# Stepwise mutation of a nanobody against a DUF3019 protein

The target is a DUF3019 domain-containing protein from Gammaproteobacteria.

Target sequence: MNRFYSWLPLILFAAPSFASEQKQPIKFTATPEQCVALHKGQVCYQDVLFQWQTPASGRFCLVLSQNQQPLTCWEGKALQQYKYSFESDSTTIFSLVSQDDLNAVAEVKVIVTWVYKAPKQSPSGWRLF

Starting nanobody, numbered sequentially along the chain: QVQLQESGGGLVQPGGSLRLSCAASGFTVSKSDLSWVRQAPGEGREWVSQIGPDDGNTFYAKSVKGRFTIARDNVKNTLYLLMDSLKSDDTAVYYCAKSDEGNYDQYESWGQGTQVTVSS

All structures and binding outcomes here come from computation, not from experiment.

## p.Asn57Thr + p.Tyr104Phe

Binder Asn57, in CDR2, grazes target Arg59 and Gln99. Tyr104, in CDR3, lies along the target strand from Pro70 to Cys73 and shares a backbone hydrogen bond with Leu71. In the model, p.Asn57Thr + p.Tyr104Phe appears highly beneficial to binding.

Both new residues keep the old contacts. A plausible reason for the gain is that this largely nonpolar patch prefers a ring without a hydroxyl, although this mutant alone cannot separate the two mutations. It becomes the parent sequence, the base for further mutation.

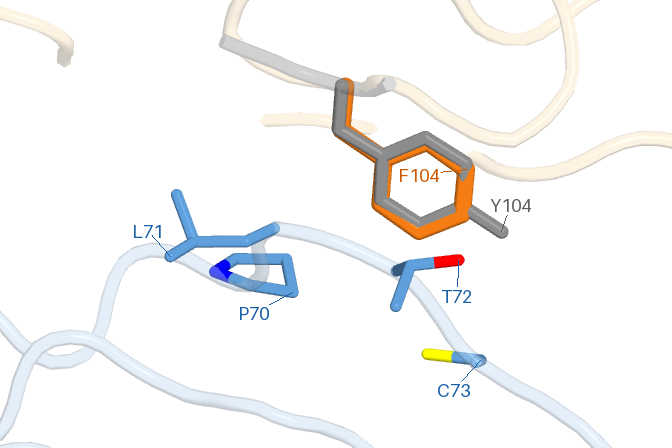
Binder p.Tyr104Phe, with the old side chain gray, the new one orange, and target Pro70, Leu71, Thr72 and Cys73 blue. The close-ups each come from a single predicted structure, whose polar contacts are dashed; some don't hold up in repeat predictions, and the text doesn't count them.

## p.Gln50Trp + p.Phe104Val

Binder Gln50, in CDR2, just reaches target Pro70, while Phe104 covers target Pro70 to Cys73. Our calculations indicate that the pair strongly disfavors complex formation.

No reliable bound structure emerges, so there are no new contacts to inspect. Valine may be too short to replace the ring, or tryptophan too bulky for its site. The parent sequence stays.

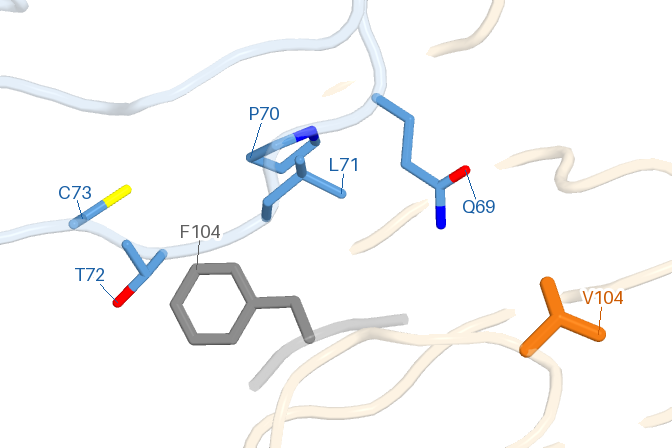
Binder p.Phe104Val, overlaid on the parent's pose, beside target Gln69 to Cys73.

## p.Gly102Asn + p.Asp105Ile

In CDR3, the Gly102 backbone hydrogen-bonds to target Thr72, and Asp105 rests against target Leu71. Modeling suggests that, with these mutations, the binder loses much of its affinity.

The mutant cannot be placed with confidence and is dropped. The loop may need glycine's backbone freedom, or may poorly accommodate a branched, nonpolar residue at 105.

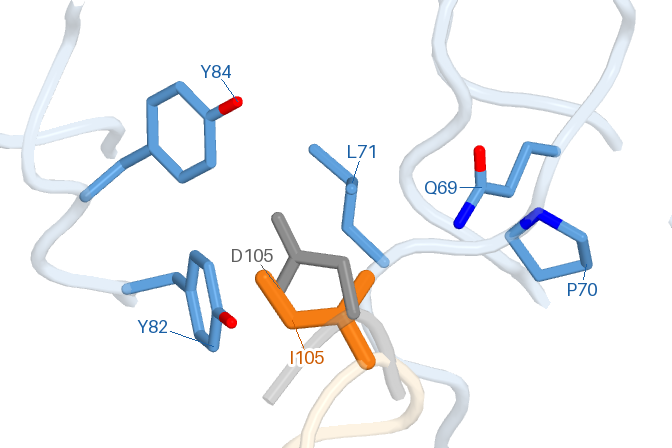
Binder p.Asp105Ile near target Leu71, Tyr82 and Tyr84.

## p.Gln50Ser + p.Asp105Asn

This mutant shortens binder Gln50, which skims target Pro70, and neutralizes Asp105, which touches target Leu71. Predicted binding after the change: sharply reduced.

The bound geometry is uncertain. Asparagine is close to aspartate in size, so the lost charge could matter, but serine could equally leave a gap at position 50. Neither mutation is kept.

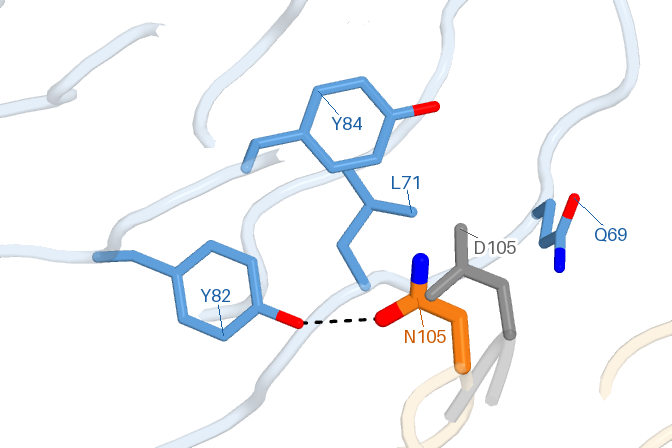
Binder p.Asp105Asn with target Gln69, Leu71, Tyr82 and Tyr84.

## p.Phe59Pro + p.Tyr107Phe

Binder Phe59, in CDR2, sits against target Cys61 and Pro70, and Tyr107, in CDR3, hydrogen-bonds to target Gln69. This two-loop change in the binder is predicted to weaken binding greatly.

No dependable complex results, and the parent sequence stands. Proline removes the aromatic surface and constrains the backbone, while phenylalanine lacks tyrosine's hydrogen-bonding hydroxyl. Either could be costly.

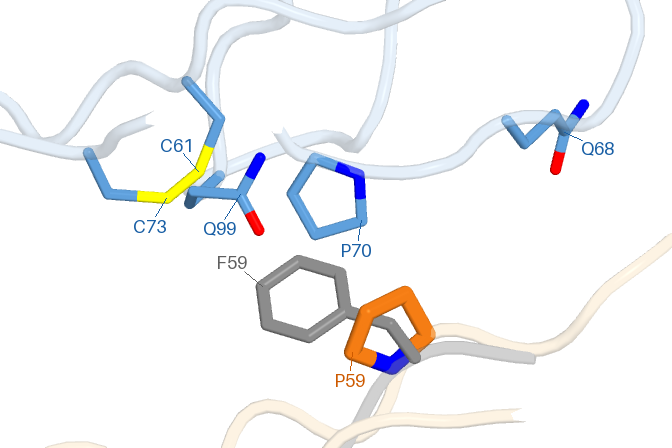
Binder p.Phe59Pro, overlaid on the parent's pose, near target Cys61 and Pro70.

## p.Gly102Arg + p.Asn103Gly

Binder Gly102 bonds through its backbone to target Thr72, and its CDR3 neighbor Asn103 hydrogen-bonds to target Tyr82. Carrying both mutations, the binder is severely impaired in predicted binding relative to the parent sequence.

The model finds no convincing arrangement, and the pair is discarded. Shifting the glycine by one position may reshape the loop, and it leaves no side chain at 103 to reach the target's tyrosine.

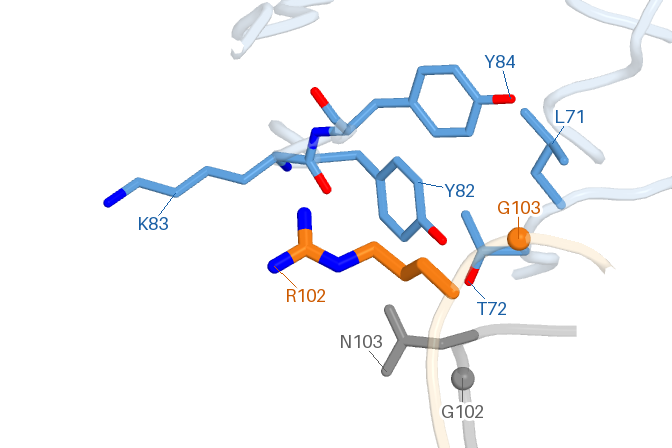
Binder p.Gly102Arg + p.Asn103Gly, overlaid on the parent's pose, near target Thr72, Tyr82 and Lys83.

## p.Phe59Ser

Here the only change is to binder Phe59, the ring against target Cys61 and Pro70. In the model, p.Phe59Ser appears highly detrimental to binding.

Although it yields no trustworthy structure, this single mutation shows that position 59 matters in its own right. Small, polar serine probably cannot cover the nonpolar surface beneath the ring. Phe59 stays.

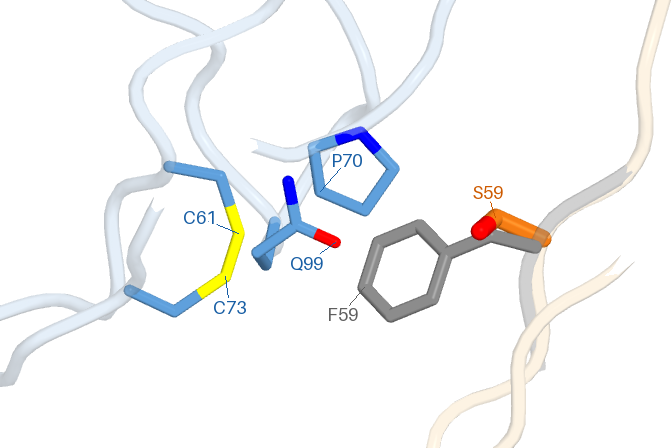
Binder p.Phe59Ser, overlaid on the parent's pose, with target Cys61, Pro70, Cys73 and Gln99.

## p.Asn103Met + p.Asp105Leu

Two polar CDR3 residues become hydrophobic: Asn103, which bonds to target Tyr82, and Asp105, which contacts target Leu71. Our calculations indicate that this combination strongly disfavors complex formation.

Its contacts cannot be assigned reliably. The loss may reflect a missing hydrogen bond at 103 or a missing charge at 105, since touching a leucine does not mean a position needs a hydrophobic residue. The parent sequence is retained.

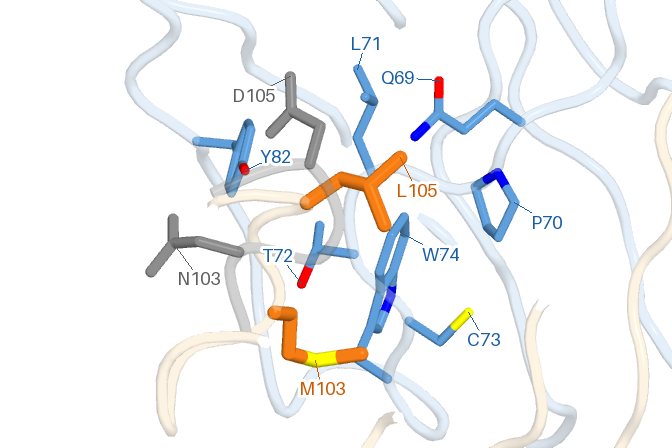
Binder p.Asn103Met + p.Asp105Leu, overlaid on the parent's pose, near target Leu71, Trp74 and Tyr82.

## p.Phe104Ser

Serine replaces binder Phe104, whose ring lies over target Pro70 to Cys73. Modeling suggests that, upon p.Phe104Ser, the binder loses a great deal of affinity.

The mutant has no well-defined placement and is set aside. Serine could in principle make the same backbone bond to target Leu71, so the result points to a need for side-chain packing.

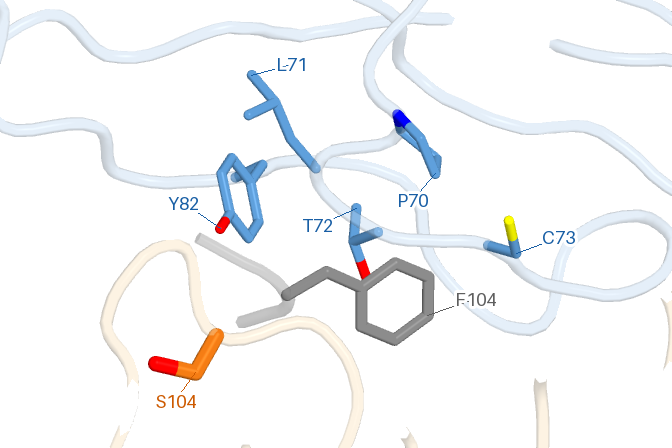
Binder p.Phe104Ser, overlaid on the parent's pose, beside target Pro70 to Cys73 and Tyr82.

## p.Phe104Tyr

This mutation returns the hydroxyl to the binder ring facing target Pro70 to Cys73, while keeping binder Thr57. Computed binding after p.Phe104Tyr: greatly reduced.

The reversion isolates position 104 and supports phenylalanine as the source of the first mutant's gain. Burying a hydroxyl without a partner may be the penalty, but the complex is too uncertain to confirm that. Phe104 remains in the parent sequence.

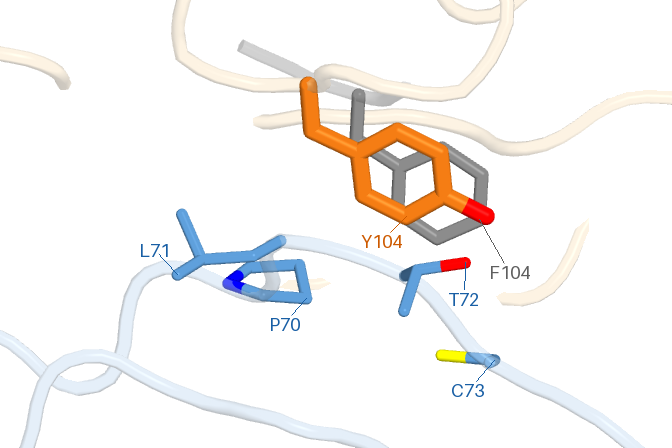
Binder p.Phe104Tyr against target Pro70, Leu71, Thr72 and Cys73.

## p.Asn103Asp + p.Phe104Ser

Binder Asn103 bonds to target Tyr82, and Phe104 covers the target strand around Leu71. This double CDR3 change is predicted to weaken binding severely.

No credible complex is obtained, and neither mutation is adopted. Serine at 104 already causes a large loss alone, so all we learn about aspartate at 103 is that it offers no rescue.

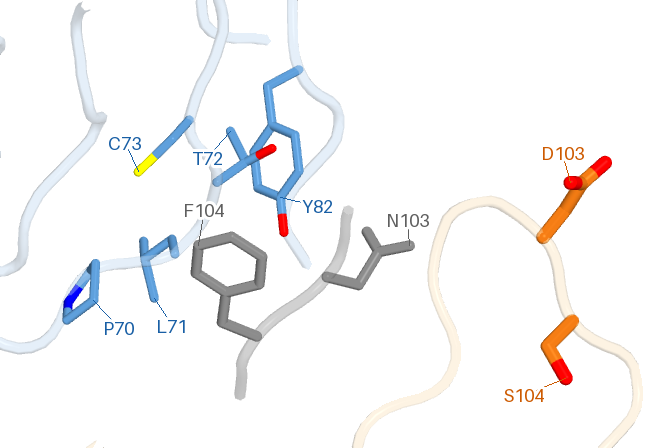
Binder p.Asn103Asp + p.Phe104Ser, overlaid on the parent's pose, with target Pro70 to Cys73 and Tyr82.

## p.Asp105Tyr + p.Tyr107Asn

Binder Asp105 leans on target Leu71, and Tyr107 hydrogen-bonds to target Gln69. With both replaced, the binder falls far below the parent sequence in predicted binding.

Its position on the target is unresolved. Tyrosine may crowd the site at 105, or asparagine may be too short to reach target Gln69. Both mutations are left behind.

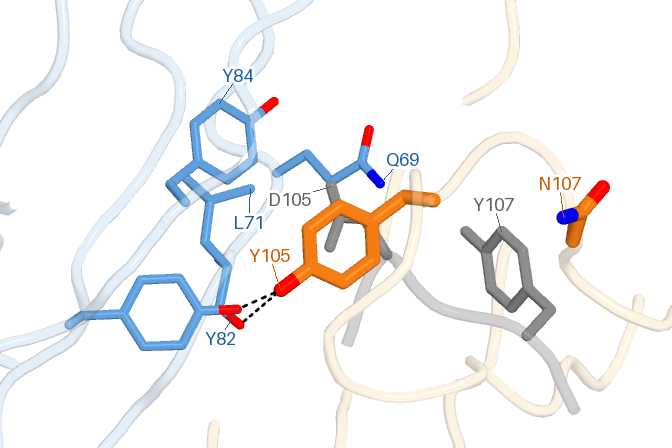
Binder p.Asp105Tyr + p.Tyr107Asn with target Gln69, Leu71, Tyr82 and Tyr84.

## p.Phe59Asp + p.Tyr107Phe

An acid replaces binder Phe59 next to target Cys61 and Pro70, and Tyr107, the partner of target Gln69, loses its hydroxyl. The pair appears highly detrimental to modeled binding.

There is no reliable structure, and the mutant is rejected. A charge on a nonpolar patch is a likely cause. The effect of p.Tyr107Phe is unclear, because both mutants containing it also lose Phe59.

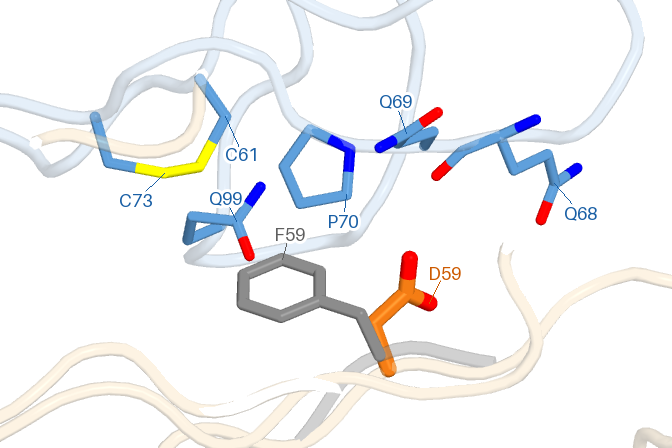
Binder p.Phe59Asp, overlaid on the parent's pose, near target Cys61, Pro70 and Cys73.

## p.Phe59Ser + p.Phe104Met

Binder Phe59 and Phe104 both touch target Pro70, the former also meeting Cys61 and the latter Leu71 to Cys73. Our calculations indicate that these replacements heavily disfavor complex formation.

The model settles on no clear binding mode, and the parent sequence is unchanged. Serine at 59 could account for the whole loss, so methionine at 104 cannot be judged.

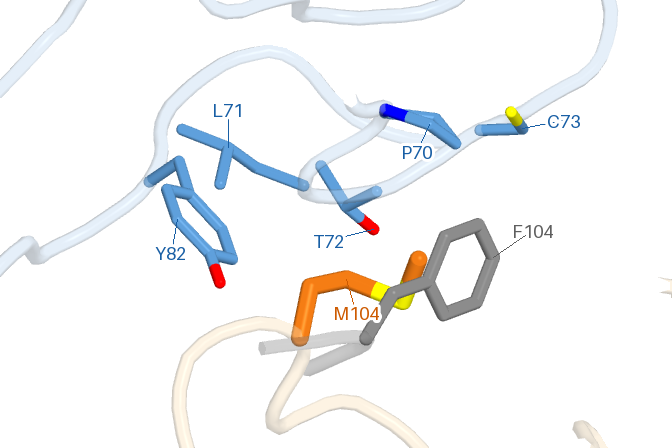
Binder p.Phe104Met, overlaid on the parent's pose, beside target Pro70 to Cys73 and Tyr82.

## p.Asn103Arg + p.Phe104Leu

Binder Asn103 hydrogen-bonds to target Tyr82, and Phe104 spans target Pro70 to Cys73. Modeling suggests that, with arginine and leucine in their places, the binder gains affinity.

Arg103 lies against target Tyr82 and hydrogen-bonds to the backbone of target Lys83. Leu104 keeps the contacts with target Pro70 to Thr72, including the backbone bond, though not Cys73 in this model. Elsewhere, binder Lys62 gains a hydrogen bond to the backbone of target Ser65.

Arginine's length probably lets it pack and bond at once, while leucine preserves enough nonpolar bulk. Neither can be credited alone, and both enter the parent sequence.

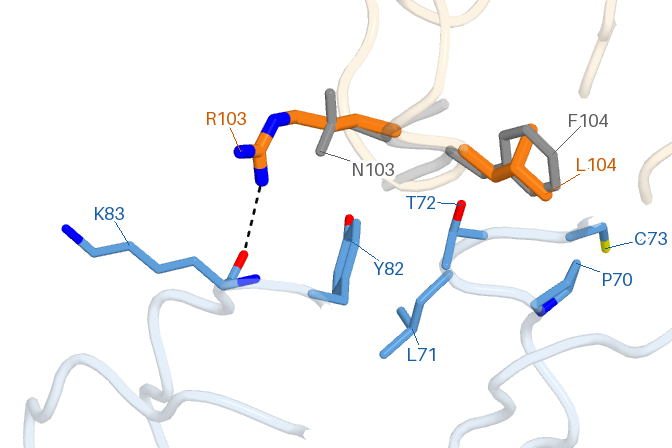
Binder p.Asn103Arg + p.Phe104Leu with target Pro70 to Cys73, Tyr82 and Lys83.

## p.Leu104Ile + p.Asp105Trp

Binder Leu104 contacts target Pro70 to Thr72, and Asp105 touches target Leu71. Expected binding after these mutations: sharply reduced.

The complex cannot be modeled with confidence. Isoleucine branches next to the backbone and may disturb the bond to target Leu71, or tryptophan may be too large. Neither is carried forward.

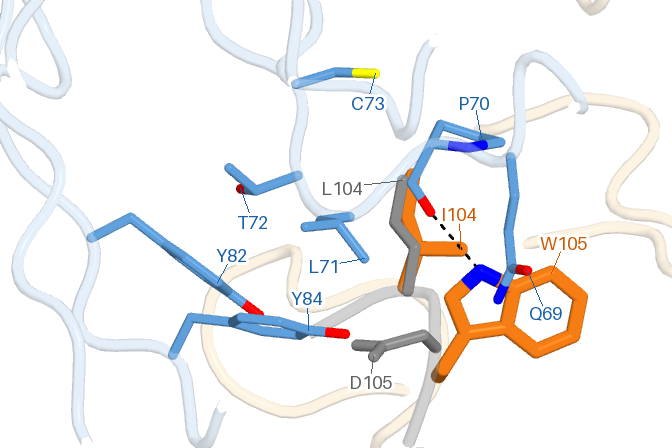
Binder p.Leu104Ile + p.Asp105Trp with target Gln69 to Cys73, Tyr82 and Tyr84.

## p.Gln50Tyr

Binder Gln50 makes only glancing contact with target Pro70. The aromatic substitution p.Gln50Tyr is predicted to strengthen binding.

Tyr50 now rests against that proline, and binder Thr57 gains packing against target Gln99. Aromatic rings often pair well with proline, which probably explains the gain. The earlier tryptophan here came with p.Phe104Val, so its result does not rule out a ring. Tyr50 joins the parent sequence.

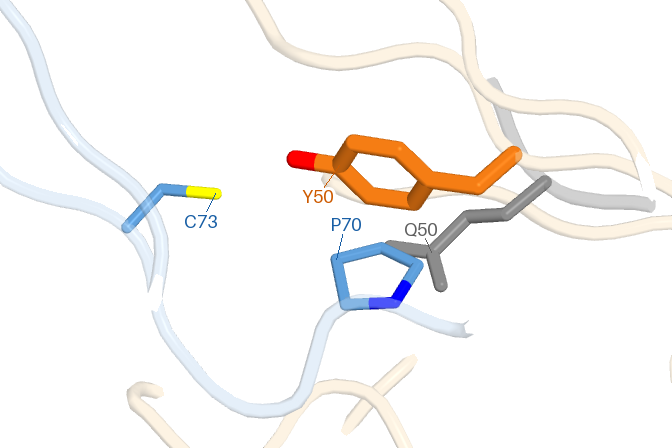
Binder p.Gln50Tyr beside target Pro70 and Cys73.

## p.Phe59Ile

In the current parent sequence, binder Phe59 contacts target Cys61, Pro70, Val97 and Leu102. Carrying p.Phe59Ile, the binder is impaired in predicted binding.

Ile59 reaches only target Pro70, and the hydrogen bonds from binder Thr57 to target Gln99 and from binder Tyr107 to target Gln69 disappear. Hydrophobicity alone seems insufficient without the ring's breadth. Phe59 is kept.

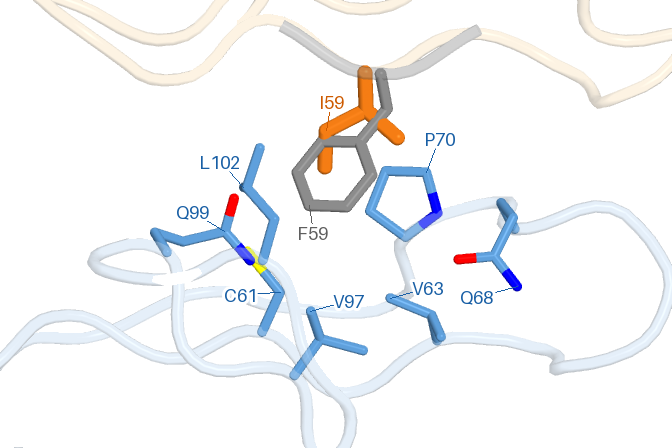
Binder p.Phe59Ile among target Cys61, Pro70, Val97 and Leu102.

## The final design and what the target favors

The best design carries p.Gln50Tyr + p.Asn57Thr + p.Asn103Arg + p.Tyr104Leu. Its predicted binding is far better than that of the starting nanobody, and its interface is modeled with confidence.

Final sequence: QVQLQESGGGLVQPGGSLRLSCAASGFTVSKSDLSWVRQAPGEGREWVSYIGPDDGTTFYAKSVKGRFTIARDNVKNTLYLLMDSLKSDDTAVYYCAKSDEGRLDQYESWGQGTQVTVSS

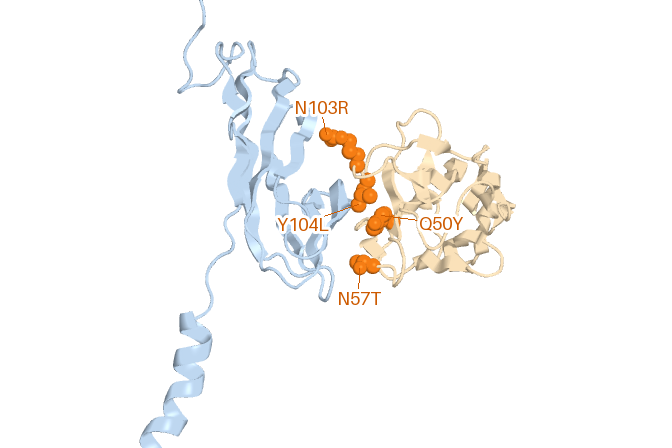
The whole final complex, with the target pale blue, the binder pale orange, and side chains that differ from the start as orange spheres.

The predictions favor nonpolar packing around target Pro70, supplied by binder Trp47, Tyr50, Phe59 and Leu104. Single mutations give the firmest evidence: tyrosine surpasses glutamine at 50, phenylalanine surpasses serine and isoleucine at 59, and phenylalanine surpasses serine and tyrosine at 104. Leucine also serves at 104, at least alongside Arg103.

Around this core, the favored design keeps backbone hydrogen bonds from binder Gly102 and Leu104 to target Thr72 and Leu71, respectively, and extends Arg103 to target Tyr82 and Lys83. Binder Asp55 forms a salt bridge with target Arg59, while Thr57, Lys62 and Tyr107 hydrogen-bond to target Gln99, Gln66 and Gln69, in that order.

The predictions argue against removing the ring at binder position 59 or putting a polar side chain at 104. They also favor leaving binder Gly102, Asp105 and Tyr107 alone, though less firmly, since each is changed only together with another residue.